# Substitutions in a minibinder against a BMC domain protein

The starting design was a helical minibinder of 75 residues, modelled against a BMC domain-containing protein from the bacterial FCB group.

Target sequence: MAQQALGLIETRGFVGVTEAADAAVKAAPVQVGGFEKVDGGLISIRLLGDVGAVHAAVSAAASAASAVGELVSQHVIANPHDDLVAAFELNGDAPIDTSDLNSLSVTQLRRLARETEGLGIQGREISHANREQLIQELEAAKADV

Starting binder sequence: QDDDDDDEDDEEEAWELFEELIRLLLEYRRNRGDGEVVDYLRKRFKKKFIKAMRSVGNDDVIEAAHRIFRKIFFQ

This is the structural model for those sequences.
């Protein structure tokens, strides 16, 4: 059973998120799924990995962020639904293997779609597209490359 | 038509430079056991760090950049 958990840390300011991200990846084998600048100087970081690893990473990140700045929120979702993962655009920094689109998660497909030029859907349309629509659009664009 | 572009451009530039620096930190952490990759990452970081110090006026980004520098070069 796959245990791809989602960790969420939100800080105010760049110093806090820097310490949070560093502490997270040092504490456990997690992948940073992305960063987002939010209004008011808030910065979110998203962590992906095994549920135990994500718990350890979020705990370390929260402590580090609190030590140097303002920790706004922390949360661990042990088994997030695909819709939640897509809403946060949890694409990860790792390259996506495009050789088998049917093996990719909806989240991986959405990230690939956002990186692919010439799709018939863009922006929030990608977030709302289902798995089959994403595969159709990516295969159409792949033929064009 | 609108003179507010300069402030938003500065904040977006600061975000872009910050994201480049922190992604280099994360790559450094992933590759600490590979001296050749570490040397490459340190060279790329120095280049981006100097650009950030010269062009970004955001004190928070500057402090974050210094912390990343110390982590990559001093552990």
């Amino acid at each position: 059973m796959a245990q791809q958990a989602l960790g969420l840390i939100e800080t105010r300011g760049f110093v806090g998120v820097t310490e949070a991200a560093d502490a997270a990846v040092k504490a456990a084998p997690v992948q940073v799924g992305g960063f987002e600048k939010v209004d008011g100087g808030l910065i979110s970081i998203r962590l992906l990995g095994d549920v135990g690893a994500v718990h350890a990473a979020v705990s370390a990140a929260a402590s580090a962020a609190s030590a140097v700045g303002e920790l706004v929120s922390q949360h661990v979702i042990a088994n997030p639904h695909d819709d939640l993962v897509a809403a946060f655009e949890l694409n990860g920094d790792a390259p996506i293997d495009t050789s088998d689109l049917n093996s990719l998660s909806v989240t991986q497909l959405r990230r690939l779609a956002r990186e692919t030029e010439g799709l018939g859907i863009q922006g929030r349309e990608i977030s709302h597209a289902n798995r089959e629509q994403l595969i159709q659009e990516l295969e159409a664009a792949k033929a064009d490359v | 038509q609108d003179d507010d572009d300069d402030d938003e451009d500065d904040e977006e530039e600061a975000w872009e430079l910050f994201e480049e620096l922190i992604r280099l930190l994360l790559e450094y952490r992933r590759n600490r056991g590979d001296g050749e990759v570490v040397d490459y990452l340190r060279k790329r970081f120095k280049k981006k760090f100097i650009k950030a110090m010269r062009s970004v006026g955001n004190d928070d980004v500057i402090e974050a950049a210094h912390r990343i520098f110390r982590k990559i070069f001093f552990q």

The binder's first helix laid Trp15, Phe18, Ile22 and Leu26 across a largely nonpolar target surface that included Phe14, Val17, Val25 and Phe35. From its third helix, Asp60 hydrogen-bonded to the backbone of target Phe14. Binder Arg29, Arg67 and Lys71 formed salt bridges with an acidic patch, the target's Glu19 and Asp22.

All structures and binding effects described here were computed rather than measured.

## Round 1: Leu25→Met/Arg67→Asp

Leu25→Met/Arg67→Asp was disfavored by the calculation. Met25 added target Thr18 and Ala21 to leucine's contact with Asp22, but Asp67 put a negative charge beside target Glu19, where arginine had formed a salt bridge. Binder Asp60 also lost its backbone hydrogen bond. Repulsion was a plausible cause, although neither substitution was tested alone.

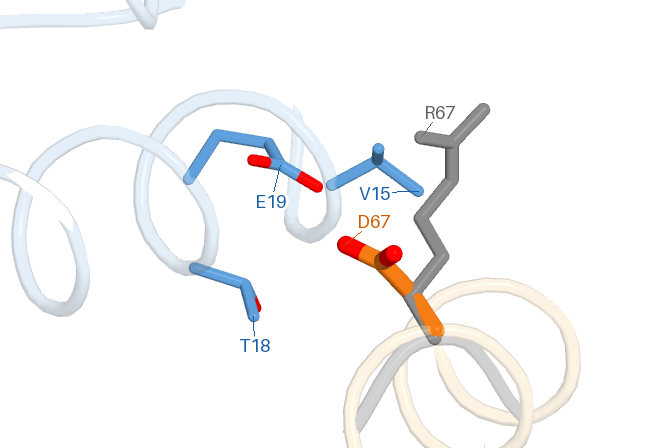
Arg67→Asp near target Val15, Thr18 and Glu19, with the old side chain gray, the new one orange and target residues blue. These views use one predicted model apiece and draw its polar contacts as dashes; the text goes by what most predictions agree on, which may be fewer bonds.

## Round 2: Leu26→Phe/Arg67→Gln

The calculation disfavored Leu26→Phe/Arg67→Gln. Phe26 kept leucine's partners and also reached target Ala21 and Ile45, while Gln67 replaced the salt bridge with hydrogen bonds to target Glu19 and the Val15 backbone. Binder Asp60 and Ala64 lost contact with target Gly13 and Val15, respectively, so the local gains may have cost some fit along the third helix.

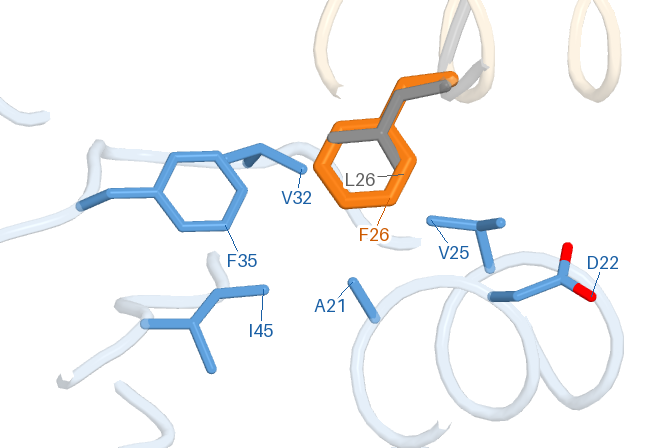
Leu26→Phe among target Ala21, Val25, Val32, Phe35 and Ile45.

## Round 3: Arg23→Glu

Arg23→Glu was predicted to be advantageous and became the running best. Arginine had only grazed target Phe35, and glutamate made no lasting contact. The benefit may have been indirect, since binder Ala14 now met target Phe14 and binder Phe18 reached Phe35.

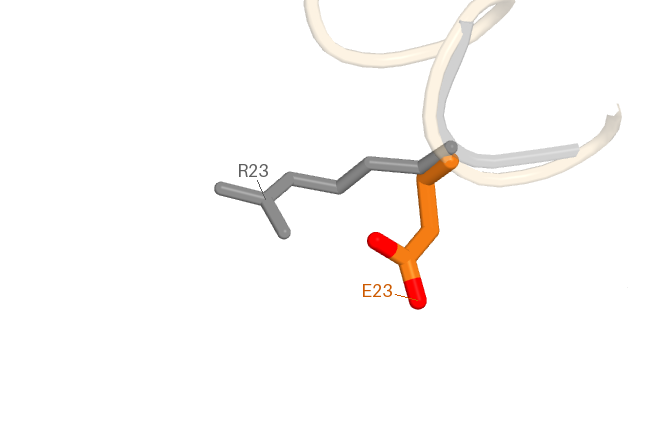
Arg23→Glu, with no target residue close enough to be drawn.

## Round 4: Arg67→Lys

Arg67→Lys was predicted to be tolerated, without displacing the running best. Lysine still lay against target Val15 but gave up the salt bridge to Glu19. That bridge therefore seemed dispensable, at least while the side chain stayed long and positive.

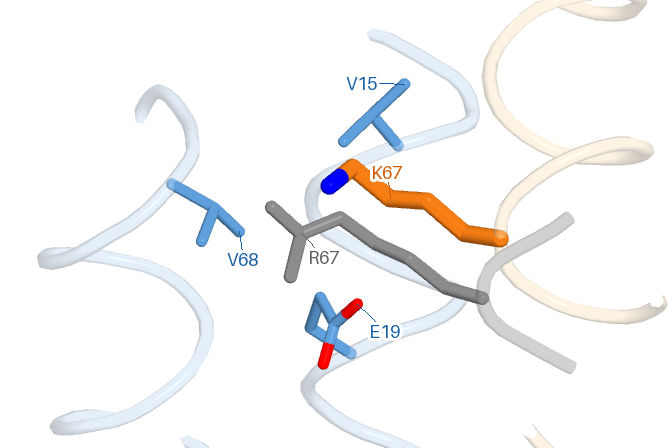
Arg67→Lys near target Val15, Glu19 and Val68.

## Round 5: Asp60→Asn

The calculation was indifferent to Asp60→Asn, which was not retained. Asparagine preserved the packing on target Gly13 and Phe14 and the backbone hydrogen bond, adding another to target Glu70. Shape and hydrogen bonding apparently mattered more here than charge.

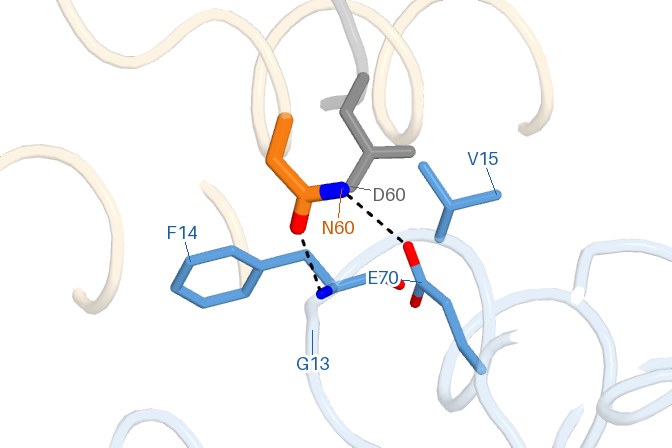
Asp60→Asn beside target Gly13, Phe14, Val15 and Glu70.

## Round 6: Glu12→Thr/Leu25→Lys

Glu12→Thr/Leu25→Lys was predicted to be severely damaging. The binder could no longer be placed reliably, so no new contacts could be read. Glu12 had made no stable contact, whereas Leu25 had rested against target Asp22. This made lysine the likelier suspect, though the round could not separate the two.

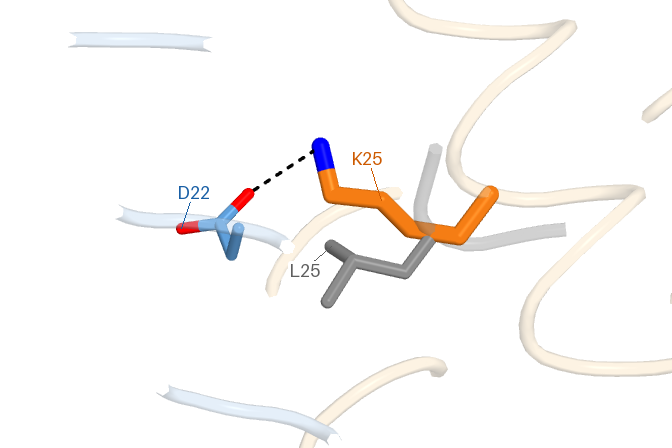
Leu25→Lys near target Asp22.

## Round 7: Glu19→Val/Glu23→Tyr

Glu19→Val/Glu23→Tyr was favored by the calculation, and both substitutions were carried forward in the new running best. Neither binder glutamate had engaged the target consistently. Val19 now touched target Pro95, and Tyr23 spanned Val32 and Phe35 on the target's strands and Ala94 and Pro95 in a loop.

The binder shifted, bringing its Ile22 and Leu26 onto target Ala21 and giving up the contacts gained in round 3. Covering more nonpolar surface with an aromatic ring and a branched side chain probably explained the gain, which belonged to the pair.

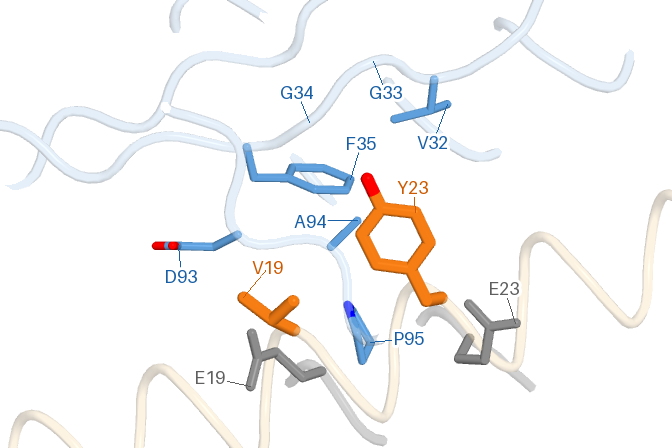
Glu19→Val/Glu23→Tyr beside target Val32, Phe35, Ala94 and Pro95.

## Round 8: His66→Tyr

His66→Tyr, in the third helix, was disfavored by the calculation. Neither side chain held a target contact, yet the binder moved, its Tyr23 leaving target Ala94 and Pro95 and its Ile22 leaving Ala21. The contacts did not reveal why.

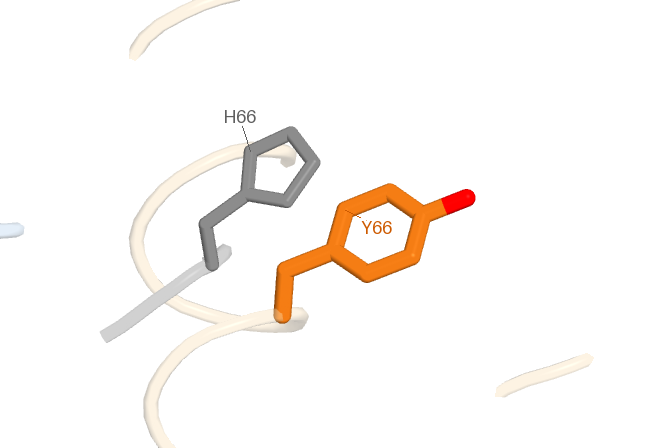
His66→Tyr, with no target residue within drawing distance.

## Round 9: Tyr40→Arg/Ser55→Val

The calculation strongly disfavored Tyr40→Arg/Ser55→Val. Both positions lay in the second helix, without steady target contacts before or after. Binder Tyr23 gained target Asp93, but Ile22 and Leu26 lost target Ala21. These small changes hardly explained so large a penalty, and an effect on the binder's own fold was possible.

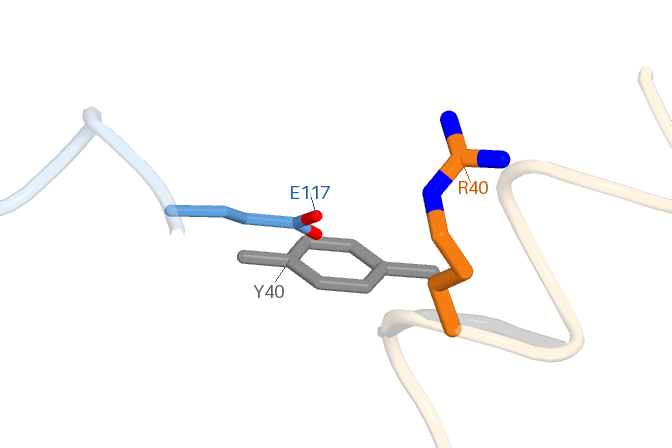
Tyr40→Arg with target Glu117.

## Round 10: Glu20→Leu

Glu20→Leu was predicted to be damaging. In the running best, glutamate lay against target Pro95, whereas leucine found no stable partner. The binder shifted, and a new salt bridge from its Glu16 to target Arg114 evidently did not compensate. Greater hydrophobicity did not ensure better packing.

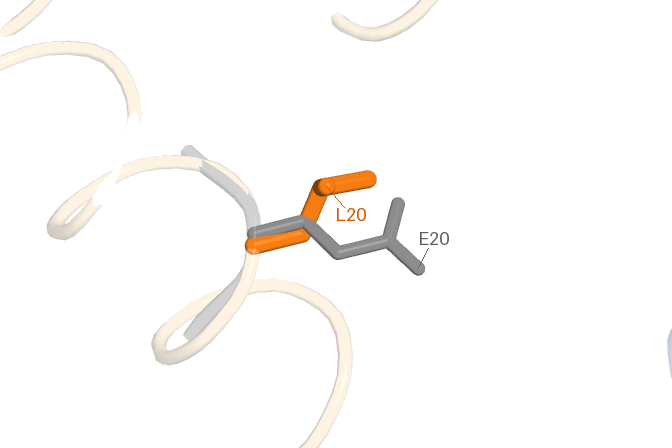
Glu20→Leu, with no target residue near enough to show.

## Round 11: Ile22→Leu/Asp60→Asn

Ile22→Leu/Asp60→Asn was disfavored by the calculation. In a shifted pose, Leu22 kept target Thr18 and Phe35 but lost Ala21, and Asn60 lost target Gly13 and the hydrogen bond to Phe14. Asparagine alone had been tolerated in an earlier design, which cast suspicion on leucine's different branching.

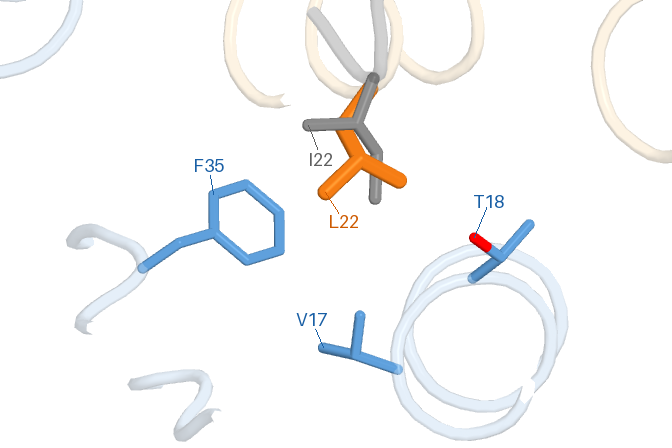
Ile22→Leu near target Val17, Thr18 and Phe35.

## Round 12: Lys71→Glu

Lys71→Glu was predicted to be highly damaging. Lysine had bridged target Glu19 and Asp22, and the reversal replaced that attraction with a like charge beside Asp22. The binder moved, and its Tyr23 left the target loop. This single substitution gave the clearest evidence that the acidic patch preferred a positive partner.

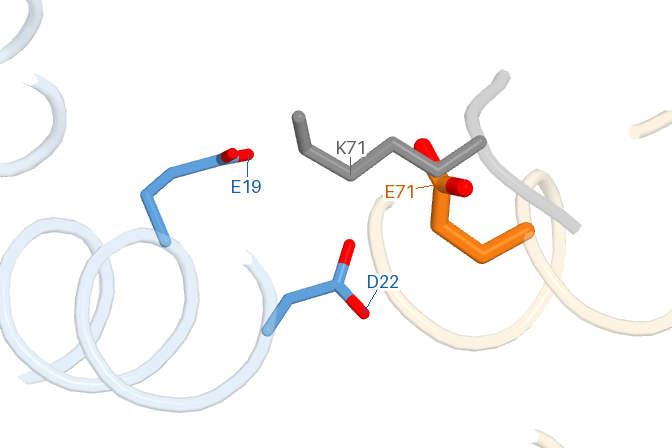
Lys71→Glu facing target Glu19 and Asp22.

## Round 13: Val19→Ile

Val19→Ile was predicted to be tolerated, and the running best stood. Isoleucine met target Phe35 instead of Pro95. In the altered pose, binder Glu11 paired with target Lys37, while packing on target Ala21 and Ala94 was lost. Gains and losses seemed to cancel.

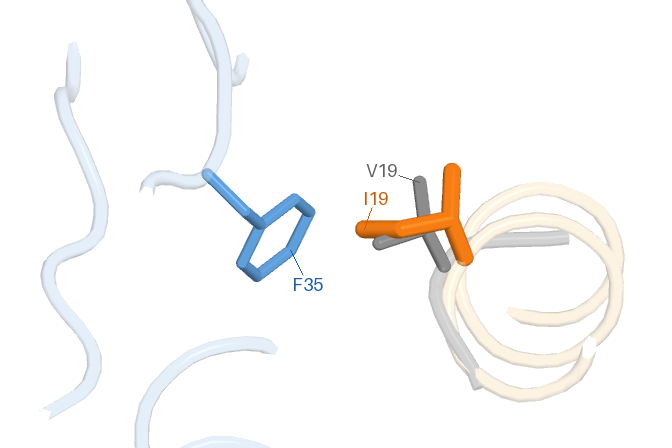
Val19→Ile beside target Phe35.

## Round 14: Asp60→Phe

The calculation disfavored Asp60→Phe. Aspartate had fitted against target Gly13 and Phe14 and bonded to the backbone there. The phenyl ring, unable to make that hydrogen bond, merely brushed Phe14 and Val15. The site appeared to suit a small polar group.

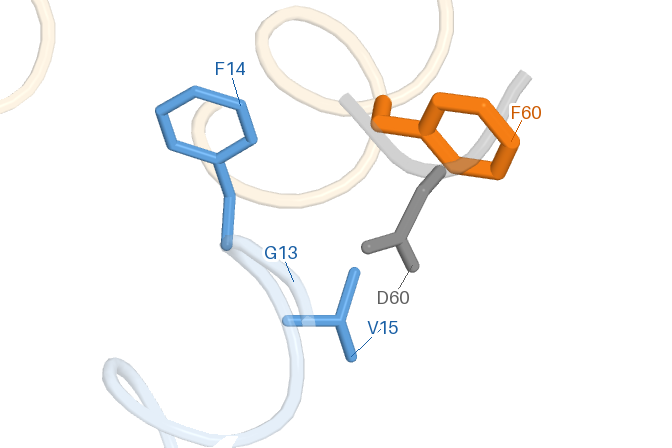
Asp60→Phe near target Gly13, Phe14 and Val15.

## Round 15: Tyr40→Arg/Arg54→Ala

Tyr40→Arg/Arg54→Ala was predicted to be damaging. Neither second-helix position engaged the target in either form, but the binder shifted and its Ile22 and Leu26 again lost target Ala21. The recurrence pointed to Arg40, shared with round 9, without isolating it.

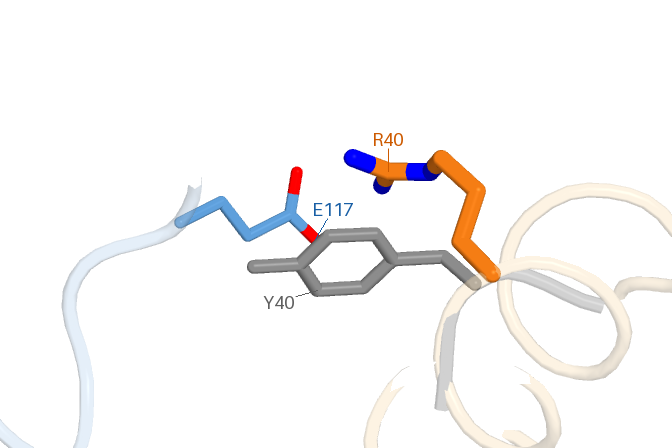
Tyr40→Arg shown alongside target Glu117.

## Round 16: Leu25→Lys

Leu25→Lys alone was strongly disfavored by the calculation. Lysine turned leucine's packing on target Asp22 into a salt bridge, and binder Glu13 and Glu16 paired with target Arg124 and Arg114. However, the pose changed, with binder Ile22 losing target Ala21 and Tyr23 losing the loop. The ion pairs apparently could not replace nonpolar packing, and lysine may likewise have accounted for round 6.

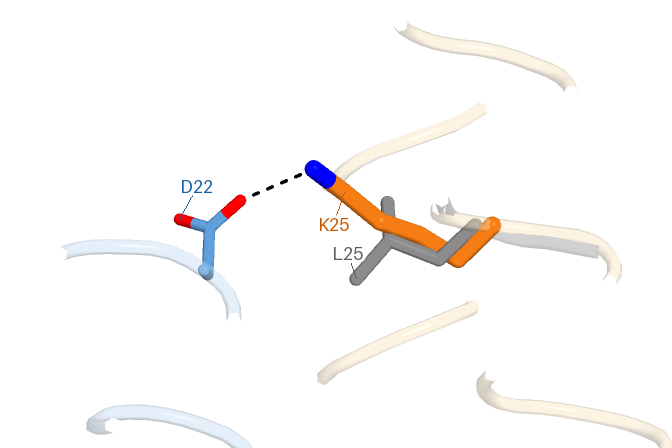
Leu25→Lys beside target Asp22.

## Round 17: Ile22→Leu/Arg44→Glu

Ile22→Leu/Arg44→Glu was predicted to be damaging. Leu22 again missed target Ala21, and Glu44, in the second helix, forfeited arginine's salt bridge to target Asp97. The shifted binder brought both its Glu20 and its Lys48 near target Arg110, one attracted and the other repelled, while Tyr23 left the loop. Either substitution could have contributed.

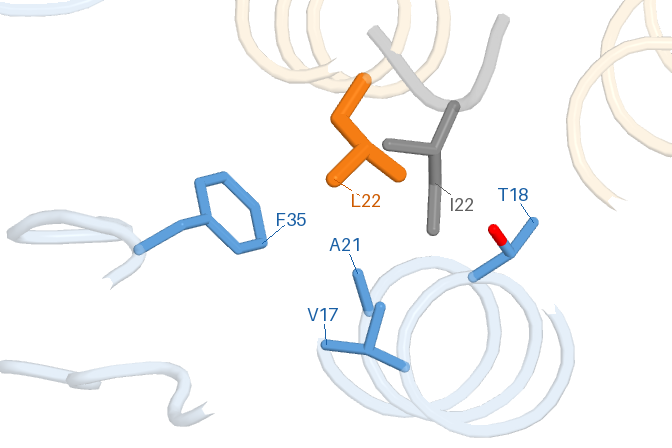
Ile22→Leu among target Val17, Thr18, Ala21 and Phe35.

## The final design

The best design overall came from round 7 and differed from the start by Glu19→Val/Arg23→Tyr. The calculation favored it over the start by a large margin and modelled its interface with confidence.

Final binder sequence: QDDDDDDEDDEEEAWELFVELIYLLLEYRRNRGDGEVVDYLRKRFKKKFIKAMRSVGNDDVIEAAHRIFRKIFFQ

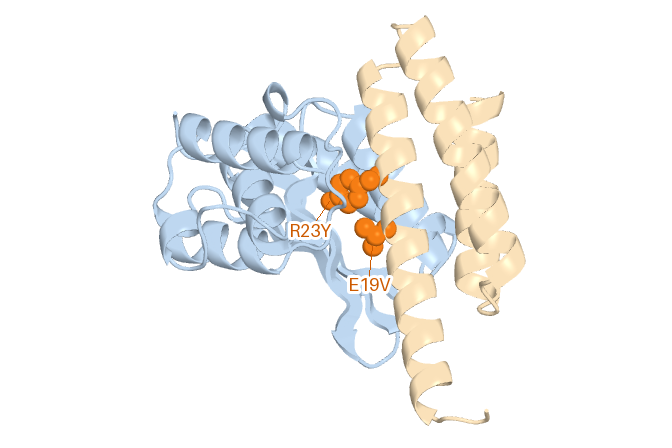
The final complex, with the target pale blue, the binder pale orange and the side chains that differ from the start as orange spheres.

## What this target wants from a binder

The predictions favored a broad nonpolar face on the first helix. Binder Trp15 and Phe18, never varied, covered the region around target Phe14, while Ile22, Leu25 and Leu26 lay along the target's helix and neighboring strands. Tyrosine at binder position 23, with valine or isoleucine at 19, extended this face around target Phe35 and toward Pro95, where Glu20 was preferred to leucine.

Around that face, the calculation favored a small hydrogen-bonding residue at binder position 60 and lysine at 71, opposite target Glu19 and Asp22. Position 67 accepted arginine or lysine, and binder Arg29 and Arg44 supplied further salt bridges, though their separate value was untested.

The clearest predicted liabilities in the binder were glutamate at 71, lysine at 25 and phenylalanine at 60. Leucine at 22 and arginine at 40 were suspect, but appeared only in combinations. Even positions away from the interface, such as 66, called for caution, and new salt bridges did not rescue designs that lost packing on target Ala21 and the Ala94–Pro95 loop.